# Minibinder edits against regulator of nucleoside diphosphate kinase

The target was the regulator of nucleoside diphosphate kinase from Achromobacter.

Target sequence: MNAVPQDKLITALDHARLLGMITRPATAAALPRDAIDAAQDILDSAPIIAIEEVTPDIVTMRSRLRLLNDNGTELLVTLCYPADANLAQGQVSVLSPLGLSLLGSRQGQRITWTAPNQTEHAGTIEEIVYQPEAAGDTTA

Starting binder: SDPLELIQFIVDIFYQMGPGYYKGEEKISKAFDNDPENRKFMADQIKKIRDKPSFKKFRKEGDKILDKFEKGEITFKKFLKEMEEAYKRN

Backbone model:
Amino acid sequence: MNAVPQDKLITALDHARLLGMITRPATAAALPRDAIDAAQDILDSAPIIAIEEVTPDIVTMRSRLRLLNDNGTELLVTLCYPADANLAQGQVSVLSPLGLSLLGSRQGQRITWTAPNQTEHAGTIEEIVYQPEAAGDTTA
Amino acid sequence: SDPLELIQFIVDIFYQMGPGYYKGEEKISKAFDNDPENRKFMADQIKKIRDKPSFKKFRKEGDKILDKFEKGEITFKKFLKEMEEAYKRN
Repeated sequence: MNAVPQDKLITALDHARLLGMITRPATAAALPRDAIDAAQDILDSAPIIAIEEVTPDIVTMRSRLRLLNDNGTELLVTLCYPADANLAQGQVSVLSPLGLSLLGSRQGQRITWTAPNQTEHAGTIEEIVYQPEAAGDTTA
Repeated sequence: SDPLELIQFIVDIFYQMGPGYYKGEEKISKAFDNDPENRKFMADQIKKIRDKPSFKKFRKEGDKILDKFEKGEITFKKFLKEMEEAYKRN
């Protein structure tokens, strides 16, 4: 279980954007308190890395990855901010339990998360198929 | 491994739409009820696993329910209920 941030690496830009979202009153008022607390814990403890230190195996915001769940199915998942969430396109909010488990994790890493109904899920990040930083995306 | 687990897995991945992630069952239901692409996504994932042995006795009834859901003929809440009832019967 990787609930502790010692396995995570977060870019300076992702850190700043997520911190702004959970601390600004207009955006934070719409967010669940436990999501804010969980995000804050990660932001407080995860090492912040510079763009030059980002490797393609790190899950960053807007990364698209193949998640192999324990039930044997694969889903293509894109990590996004809440306003961009889109079920049909596999766009998962970073503030969901799965999203927080993904941010800053590495390709090959097994992740776990607890759903609102208390069901525990696990999956493995099989492949990061798109990372904005590796692709040179200027909007990353 | 059963279709109910896959449905719940997909729901749990994507239960949050918009700025709040604990909006729960109502927001997720609307995401499926209002968007044919979301219904198609769910249906496509279930179709990938319906040939597994764990689904064998369930499949005839499940296929009918899934078709109605994909076409929008039943709501997401009714889809879940019918799938659960069909699974219990088989």

All structures and outcomes here were predicted rather than measured, and real binding may differ.

## Step 1: L6D

L6, in the binder's first helix, only grazed target N71 and T73. L6D was tried, and binding rose sharply, per the model. The aspartate hydrogen-bonded to target N69, N71 and T73, whose amide and hydroxyl groups probably suited a carboxylate better than a leucine. This variant became the template for further edits.

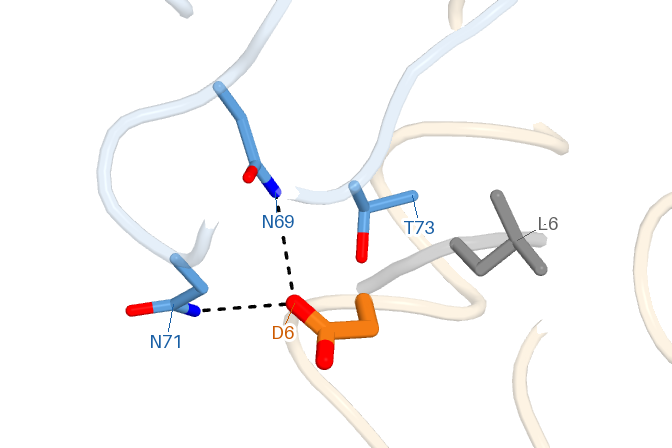
L6D near target N69, N71 and T73, with the old binder laid onto the new pose (old side chain gray, new orange, target blue). Here and below, any dashes link polar atoms that lie close in one sampled model; the text goes by what most predictions agree on, which may be fewer bonds.

## Step 2: K23P and F41Y

Binder loop residue K23 formed a salt bridge with target D34, and F41, in helix 3, rested on target L87, A88 and G90. With K23P and F41Y applied, predicted binding was enhanced. P23 made no lasting contact, and Y41 stayed on target A88 and G90. Nearby, binder G20 gained a backbone hydrogen bond to target S93, and binder Y22 settled on target P97 and P116. Proline may have shaped the loop favorably, though neither edit was tested alone. Both entered the template.

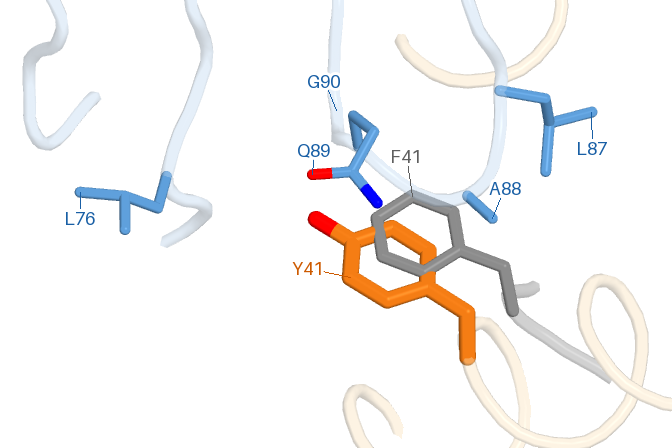
F41Y beside target L76, L87, A88, Q89 and G90.

## Step 3: I10V, I13V and P19T

In binder helix 1, I10 touched target T73, and I13 lay against target L67, L75 and L98. Loop residue P19 skimmed target P82 and A85. The edits rendered the binder far less potent in the prediction. V10 shifted to target L75, V13 lost target L67, and T19 remained peripheral. The shorter valines may have underfilled the interface, although losing the proline could also have mattered. The template was unchanged.

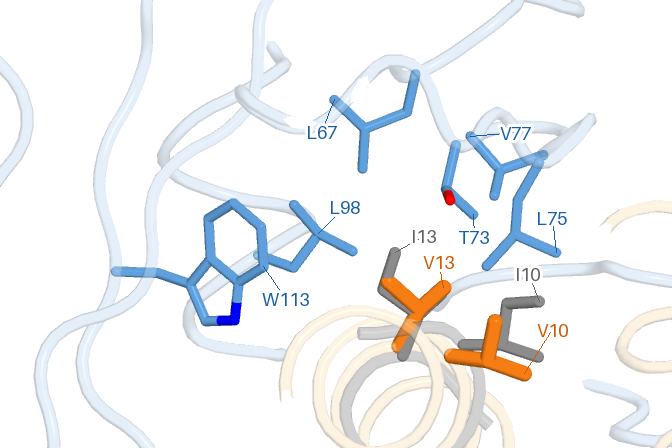
I13V and I10V among target L67, T73, L75, V77, L98 and W113.

## Step 4: D6L and F14L

Binder D6 hydrogen-bonded to target N69, N71 and T73, while F14, further along helix 1, contacted target L75 and L87. For D6L with F14L, the computed binding call was greatly weakened. The variant could not be placed reliably, leaving no contacts to interpret. Undoing the gain of step 1 was the likely cause. Neither edit was kept.

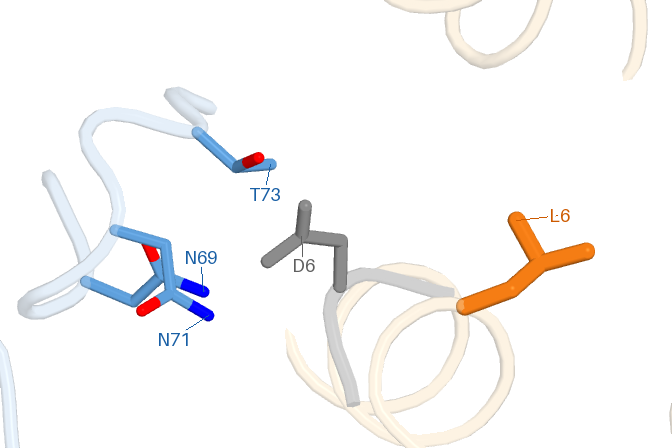
D6L near target N69, N71 and T73, with the variant laid onto the earlier design's pose.

## Step 5: D6S, M17T and Y22M

Binder D6 held the target's polar patch around N71, M17 lay on target L87, G90, Q91 and V92, and Y22 covered target P97 and P116. In this variant, the modelled bond with the target was much weaker than in the template. S6 hydrogen-bonded only to target T73. T17 gained a backbone bond with target N86 but lost G90, and M22 lost target P97. Each side chain covered less of its site, so any of them could have contributed. All were dropped.

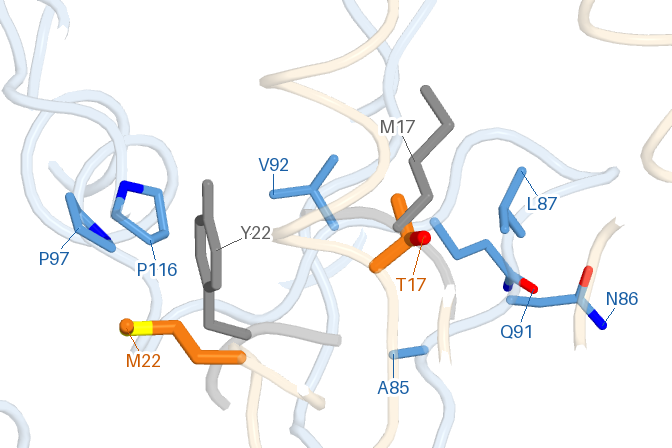
M17T and Y22M with target residues including N86, L87, Q91, V92, P97 and P116.

## Step 6: F14L, Y15E and G18V

Binder F14 touched target L75 and L87, Y15 had no stable partner, and loop residue G18 shared a backbone hydrogen bond with target Q91. When the edits were tried together, binding rose, per the model. L14 kept both target leucines, E15 stayed free, and V18 merely brushed target L87, without the backbone bond. Binder M17 now reached target V77, so closer hydrophobic packing may have helped, though no single edit could be credited. Leucine's acceptance at 14 also pointed to D6L as the problem in step 4. All three edits joined the template.

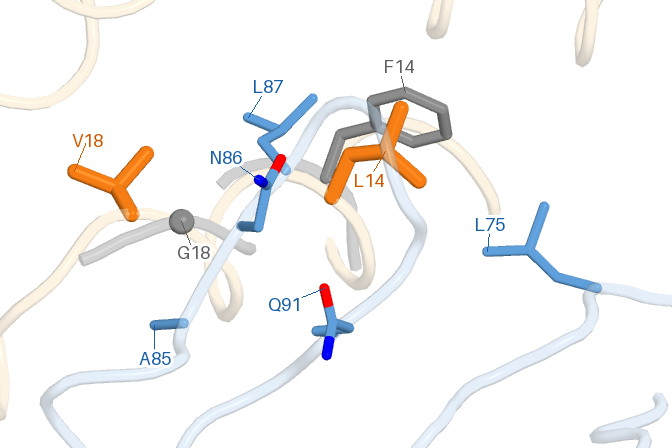
F14L and G18V beside target L75, A85, N86, L87 and Q91.

## Step 7: M17S and N38P

Binder M17 spanned target V77, L87, G90, Q91 and V92. N38, in binder helix 3, touched target L87 and hydrogen-bonded to the backbone of target A88. With M17S and N38P applied, binding was expected to be reduced. S17 made backbone bonds with target N86 and L87, but both new residues packed only against L87. Lost methionine packing, the missing A88 bond and a proline in a helix were all plausible costs. The template stood.

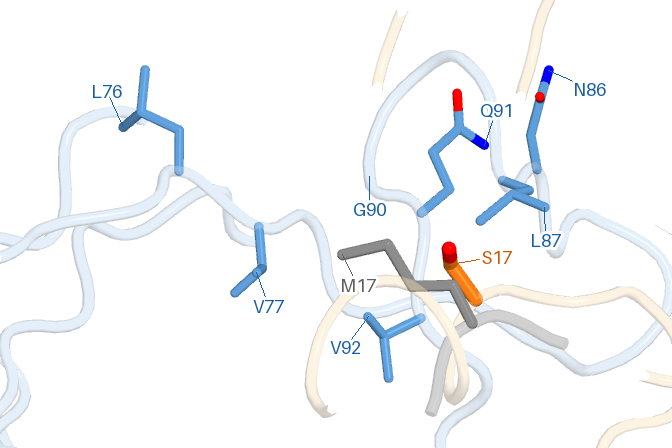
M17S among target residues including V77, N86, L87, G90, Q91 and V92.

## Step 8: Q16M and Y41W

Q16, in binder helix 1, lay against target L98 and hydrogen-bonded to its backbone, while Y41 touched target L87, A88 and G90. Q16M and Y41W were predicted to make the binder less potent. M16 spread over target S96, P97 and L98 without the hydrogen bond. W41 bonded to the backbone of target L87 but left A88 and G90. The new contacts apparently did not repay those lost, and the pair was discarded.

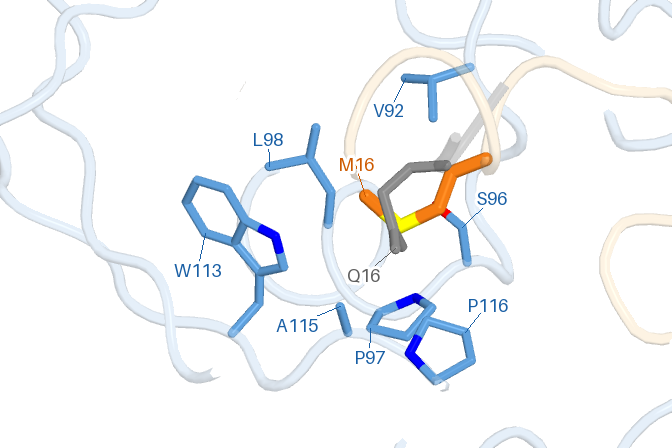
Q16M near target residues including S96, P97, L98 and W113.

## Step 9: K78E

K78, in binder helix 5, had no regular contact with the target. The computed call for K78E was about unchanged binding. Glutamate found no partner either, so the charge reversal was probably too distant to matter. The template retained lysine.

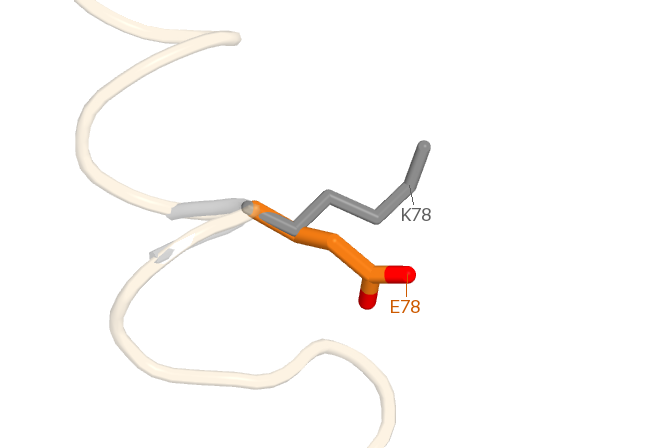
K78E, with no target residue close enough to draw.

## Step 10: E15Y, G20A and K52L

Binder E15 and G20 had no persistent target contacts, while loop residue K52 hydrogen-bonded to target T73. In this variant, the predicted bond with the target was weaker than in the template. Y15 grazed target N117, A20 stayed free, and L52 only skimmed target N71 and T73. Binder Y22 also lost target P116. Placing leucine beside the polar patch may have hurt, as may restricting the loop at position 20. None was kept.

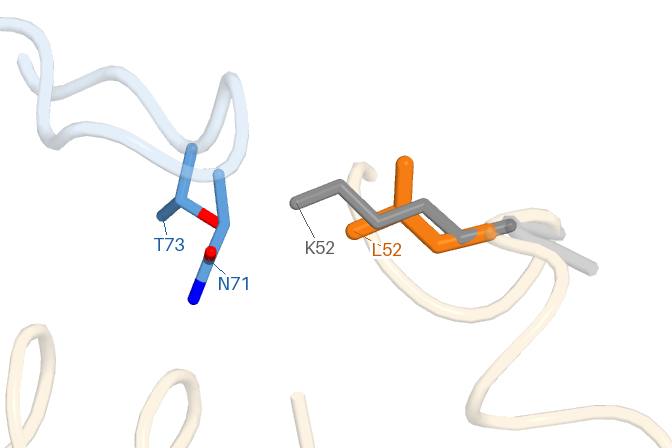
K52L near target N71 and T73, with the old binder laid onto the new pose.

## Step 11: I28L

I28, in binder helix 2, made only glancing contact with target P116. I28L was tried, and binding held about steady, per the model. L28 was similarly marginal, now beside target L87. Binder D6 lost its bond to target N69, while binder F9 gained target L75 and H121, among shifts that perhaps cancelled out. The template kept isoleucine.

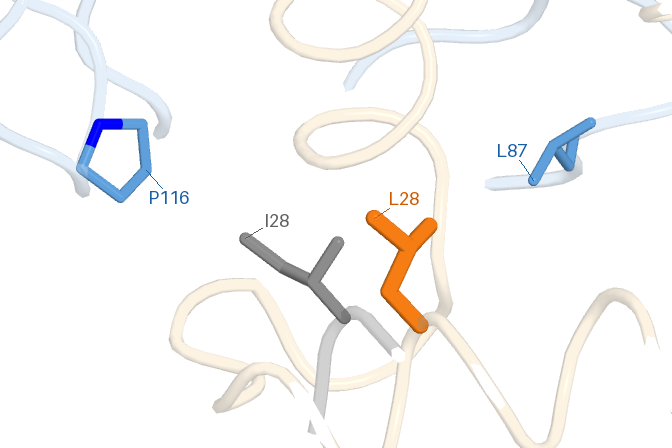
I28L with target L87 and P116.

## Step 12: Y21I and Y22V

In the binder's loop, Y21 covered target P32, D34, A35 and L95 through P97. Y22 touched target P97, A115 and P116 and hydrogen-bonded to the backbone of target T114. With Y21I and Y22V applied, modelled binding was roughly maintained. I21 met target L31, P32, P82 and L95, and V22 kept only target P116. Binder D12 gained a hydrogen bond to target N117, possibly helping to compensate. The rings seemed dispensable, but the template stayed as it was.

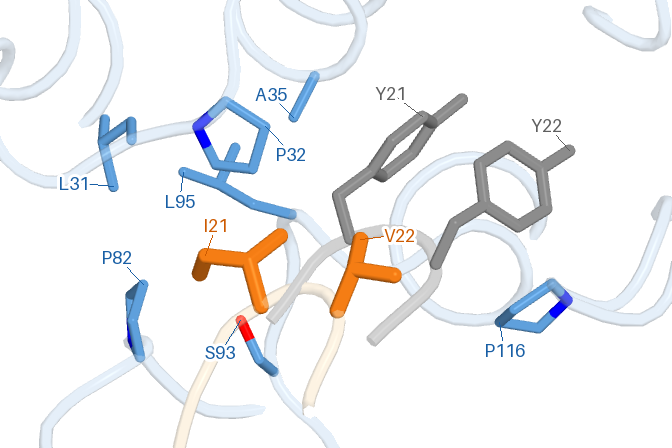
Y21I and Y22V among target residues including L31, P32, P82, L95 and P116.

## Step 13: D6V and Q16T

Binder D6 bonded to target N69, N71 and T73, and Q16 to the backbone of target L98. D6V with Q16T left the binder far less potent in the prediction. No dependable pose emerged. Valine's side chain cannot hydrogen-bond, threonine has less reach than glutamine, and both are β-branched residues that tend to suit helices poorly, so either edit could have contributed. Both were dropped.

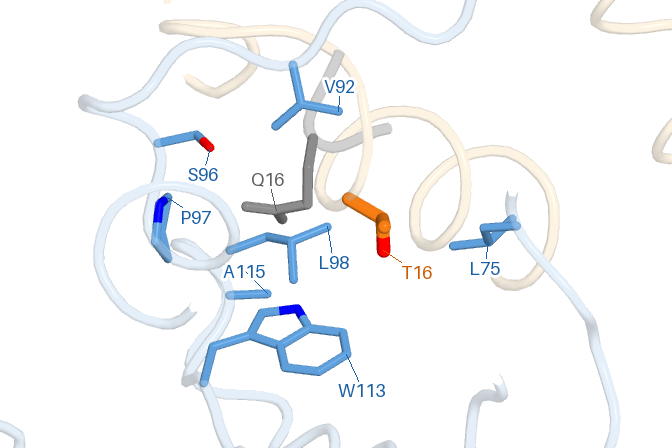
Q16T near target residues including V92, S96, P97, L98 and W113.

## Step 14: K56L

K56, in binder helix 4, had no consistent target partner. For K56L, the predicted binding call was essentially unchanged. Leucine also stayed off the target, which probably explained the indifference. The edit was not carried forward.

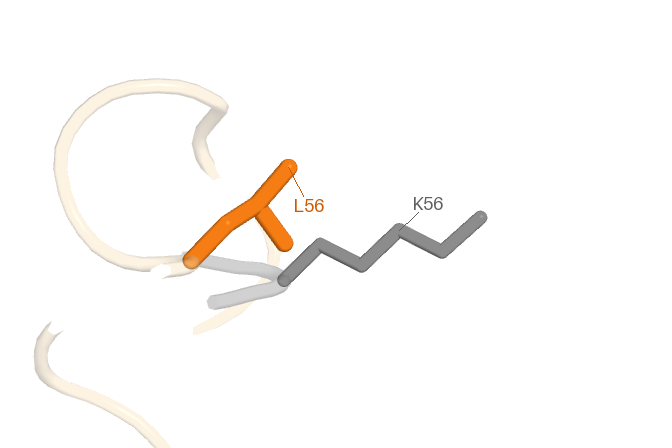
K56L, with no target residue near enough to show.

## Step 15: F32I and Q45L

F32, in binder helix 2, leaned on target L87, and Q45, in helix 3, on target L75. In the F32I and Q45L variant, the modelled bond was about as strong as in the template. Each replacement kept the same target leucine, suggesting that a medium-sized nonpolar side chain sufficed at both sites. The template was retained.

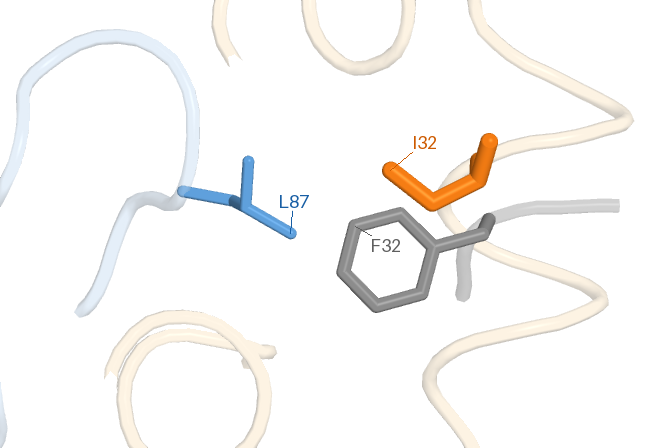
F32I beside target L87.

## Step 16: D2N, F9L and Q16H

In binder helix 1, D2 grazed target N71, F9 lay across target L67, L68, N69 and T73, and Q16 bonded to target L98. The edits were tried together, and binding dropped steeply, per the model. N2 had no stable contact, L9 shifted to target N69, N71 and H121, and H16 bonded to the backbone of target T114 instead of L98. Binder D6, although unedited, lost its bonds to target N69 and T73, suggesting that the helix sat less favorably. None of the edits was adopted.

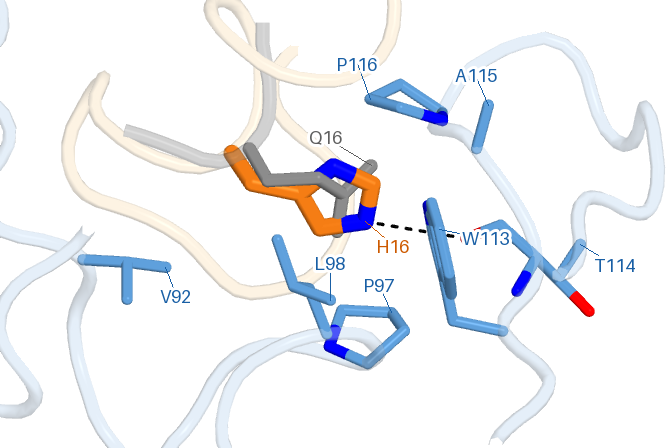
Q16H among target residues including P97, L98, T114 and A115.

## Step 17: D6L, L14R and F32Y

Binder D6 engaged the target's polar patch, L14 touched target L75 and L87, and F32 also met that L87. With these edits applied, expected binding was greatly reduced. The binder's placement was too uncertain to read contacts. Losing the aspartate again was a likely cause, and a charged arginine facing leucines may have added to it. The template stood.

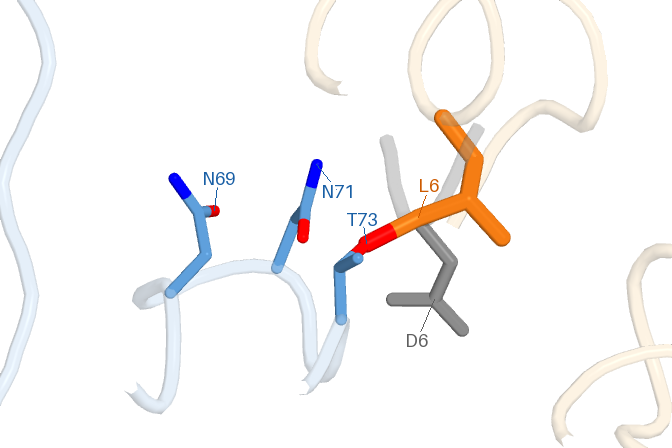
D6L with target N69, N71 and T73.

## Step 18: N38W

Binder N38 rested on target L87 and hydrogen-bonded to the backbone of target A88. N38W was predicted to render the binder less potent. Tryptophan kept the L87 contact but lost the hydrogen bond, and binder Y41 came off target G90. This isolated edit suggested that a compact polar group served better here than bulk. It was discarded.

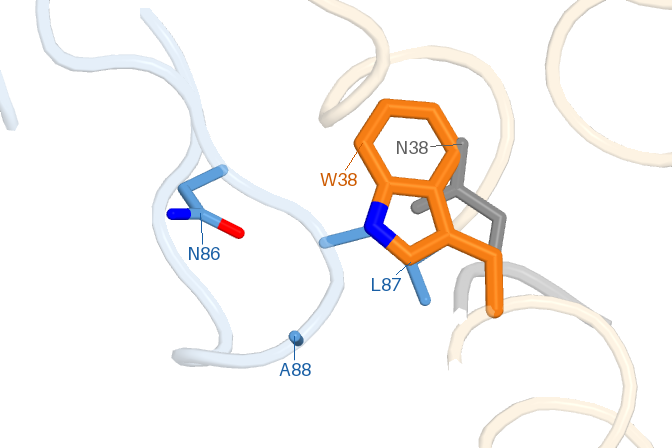
N38W beside target N86, L87 and A88.

## Step 19: Q16G, A31V and N38A

Binder Q16 and N38 bonded to the target backbone at L98 and A88, respectively, while A31, in binder helix 2, had no lasting contact. In this variant, the computed bond with the target was weaker than in the template. G16 made a backbone bond with target S93, and V31 and A38 scarcely reached target L87. Removing both amide side chains was a plausible cause, though their shares could not be separated. The edits were not kept.

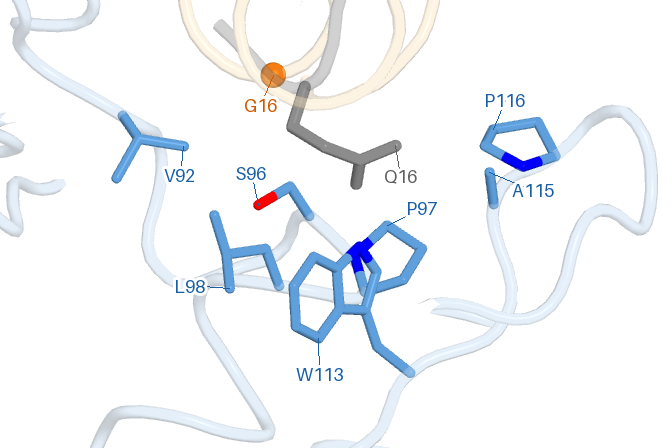
Q16G near target residues including V92, S96, P97, L98 and W113.

## Final design: L6D, F14L, Y15E, G18V, K23P and F41Y

The best design was the template from step 6, predicted to bind far better than the starting binder.

Final binder: SDPLEDIQFIVDILEQMVPGYYPGEEKISKAFDNDPENRKYMADQIKKIRDKPSFKKFRKEGDKILDKFEKGEITFKKFLKEMEEAYKRN

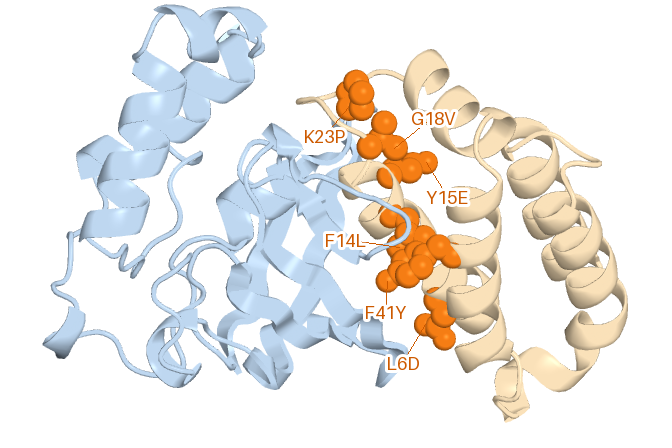
The final complex, with the target pale blue, the binder pale orange and side chains that differ from the start as orange spheres.

## What the predictions favored

Binder helix 1 carried much of the interface. The clearest preference was for aspartate at position 6, facing target N69, N71 and T73. It alone brought a large predicted gain, and every variant that replaced it fared far worse, though always alongside other edits. Further along the helix, the predictions favored nonpolar F9, I10, I13, L14 and M17 over a surface that included target L67, L75, V77, L87 and L98.

Around this core, they favored binder Q16 and N38, whose amides reached the target backbone, and less certainly K52, beside target T73. Binder Y41 and P23 arrived together, as did L14, E15 and V18, so their individual worth remained unknown. Binder positions 21, 22, 28, 32 and 45 tolerated aliphatic replacements, and edits at 56 and 78 made little difference.

The predictions argued against nonpolar residues at binder position 6 and a bulky ring at 38. On the weaker evidence of combined edits, they also argued against shrinking positions 9, 10, 13 or 17, putting a charge at 14, or giving up the glutamine at 16.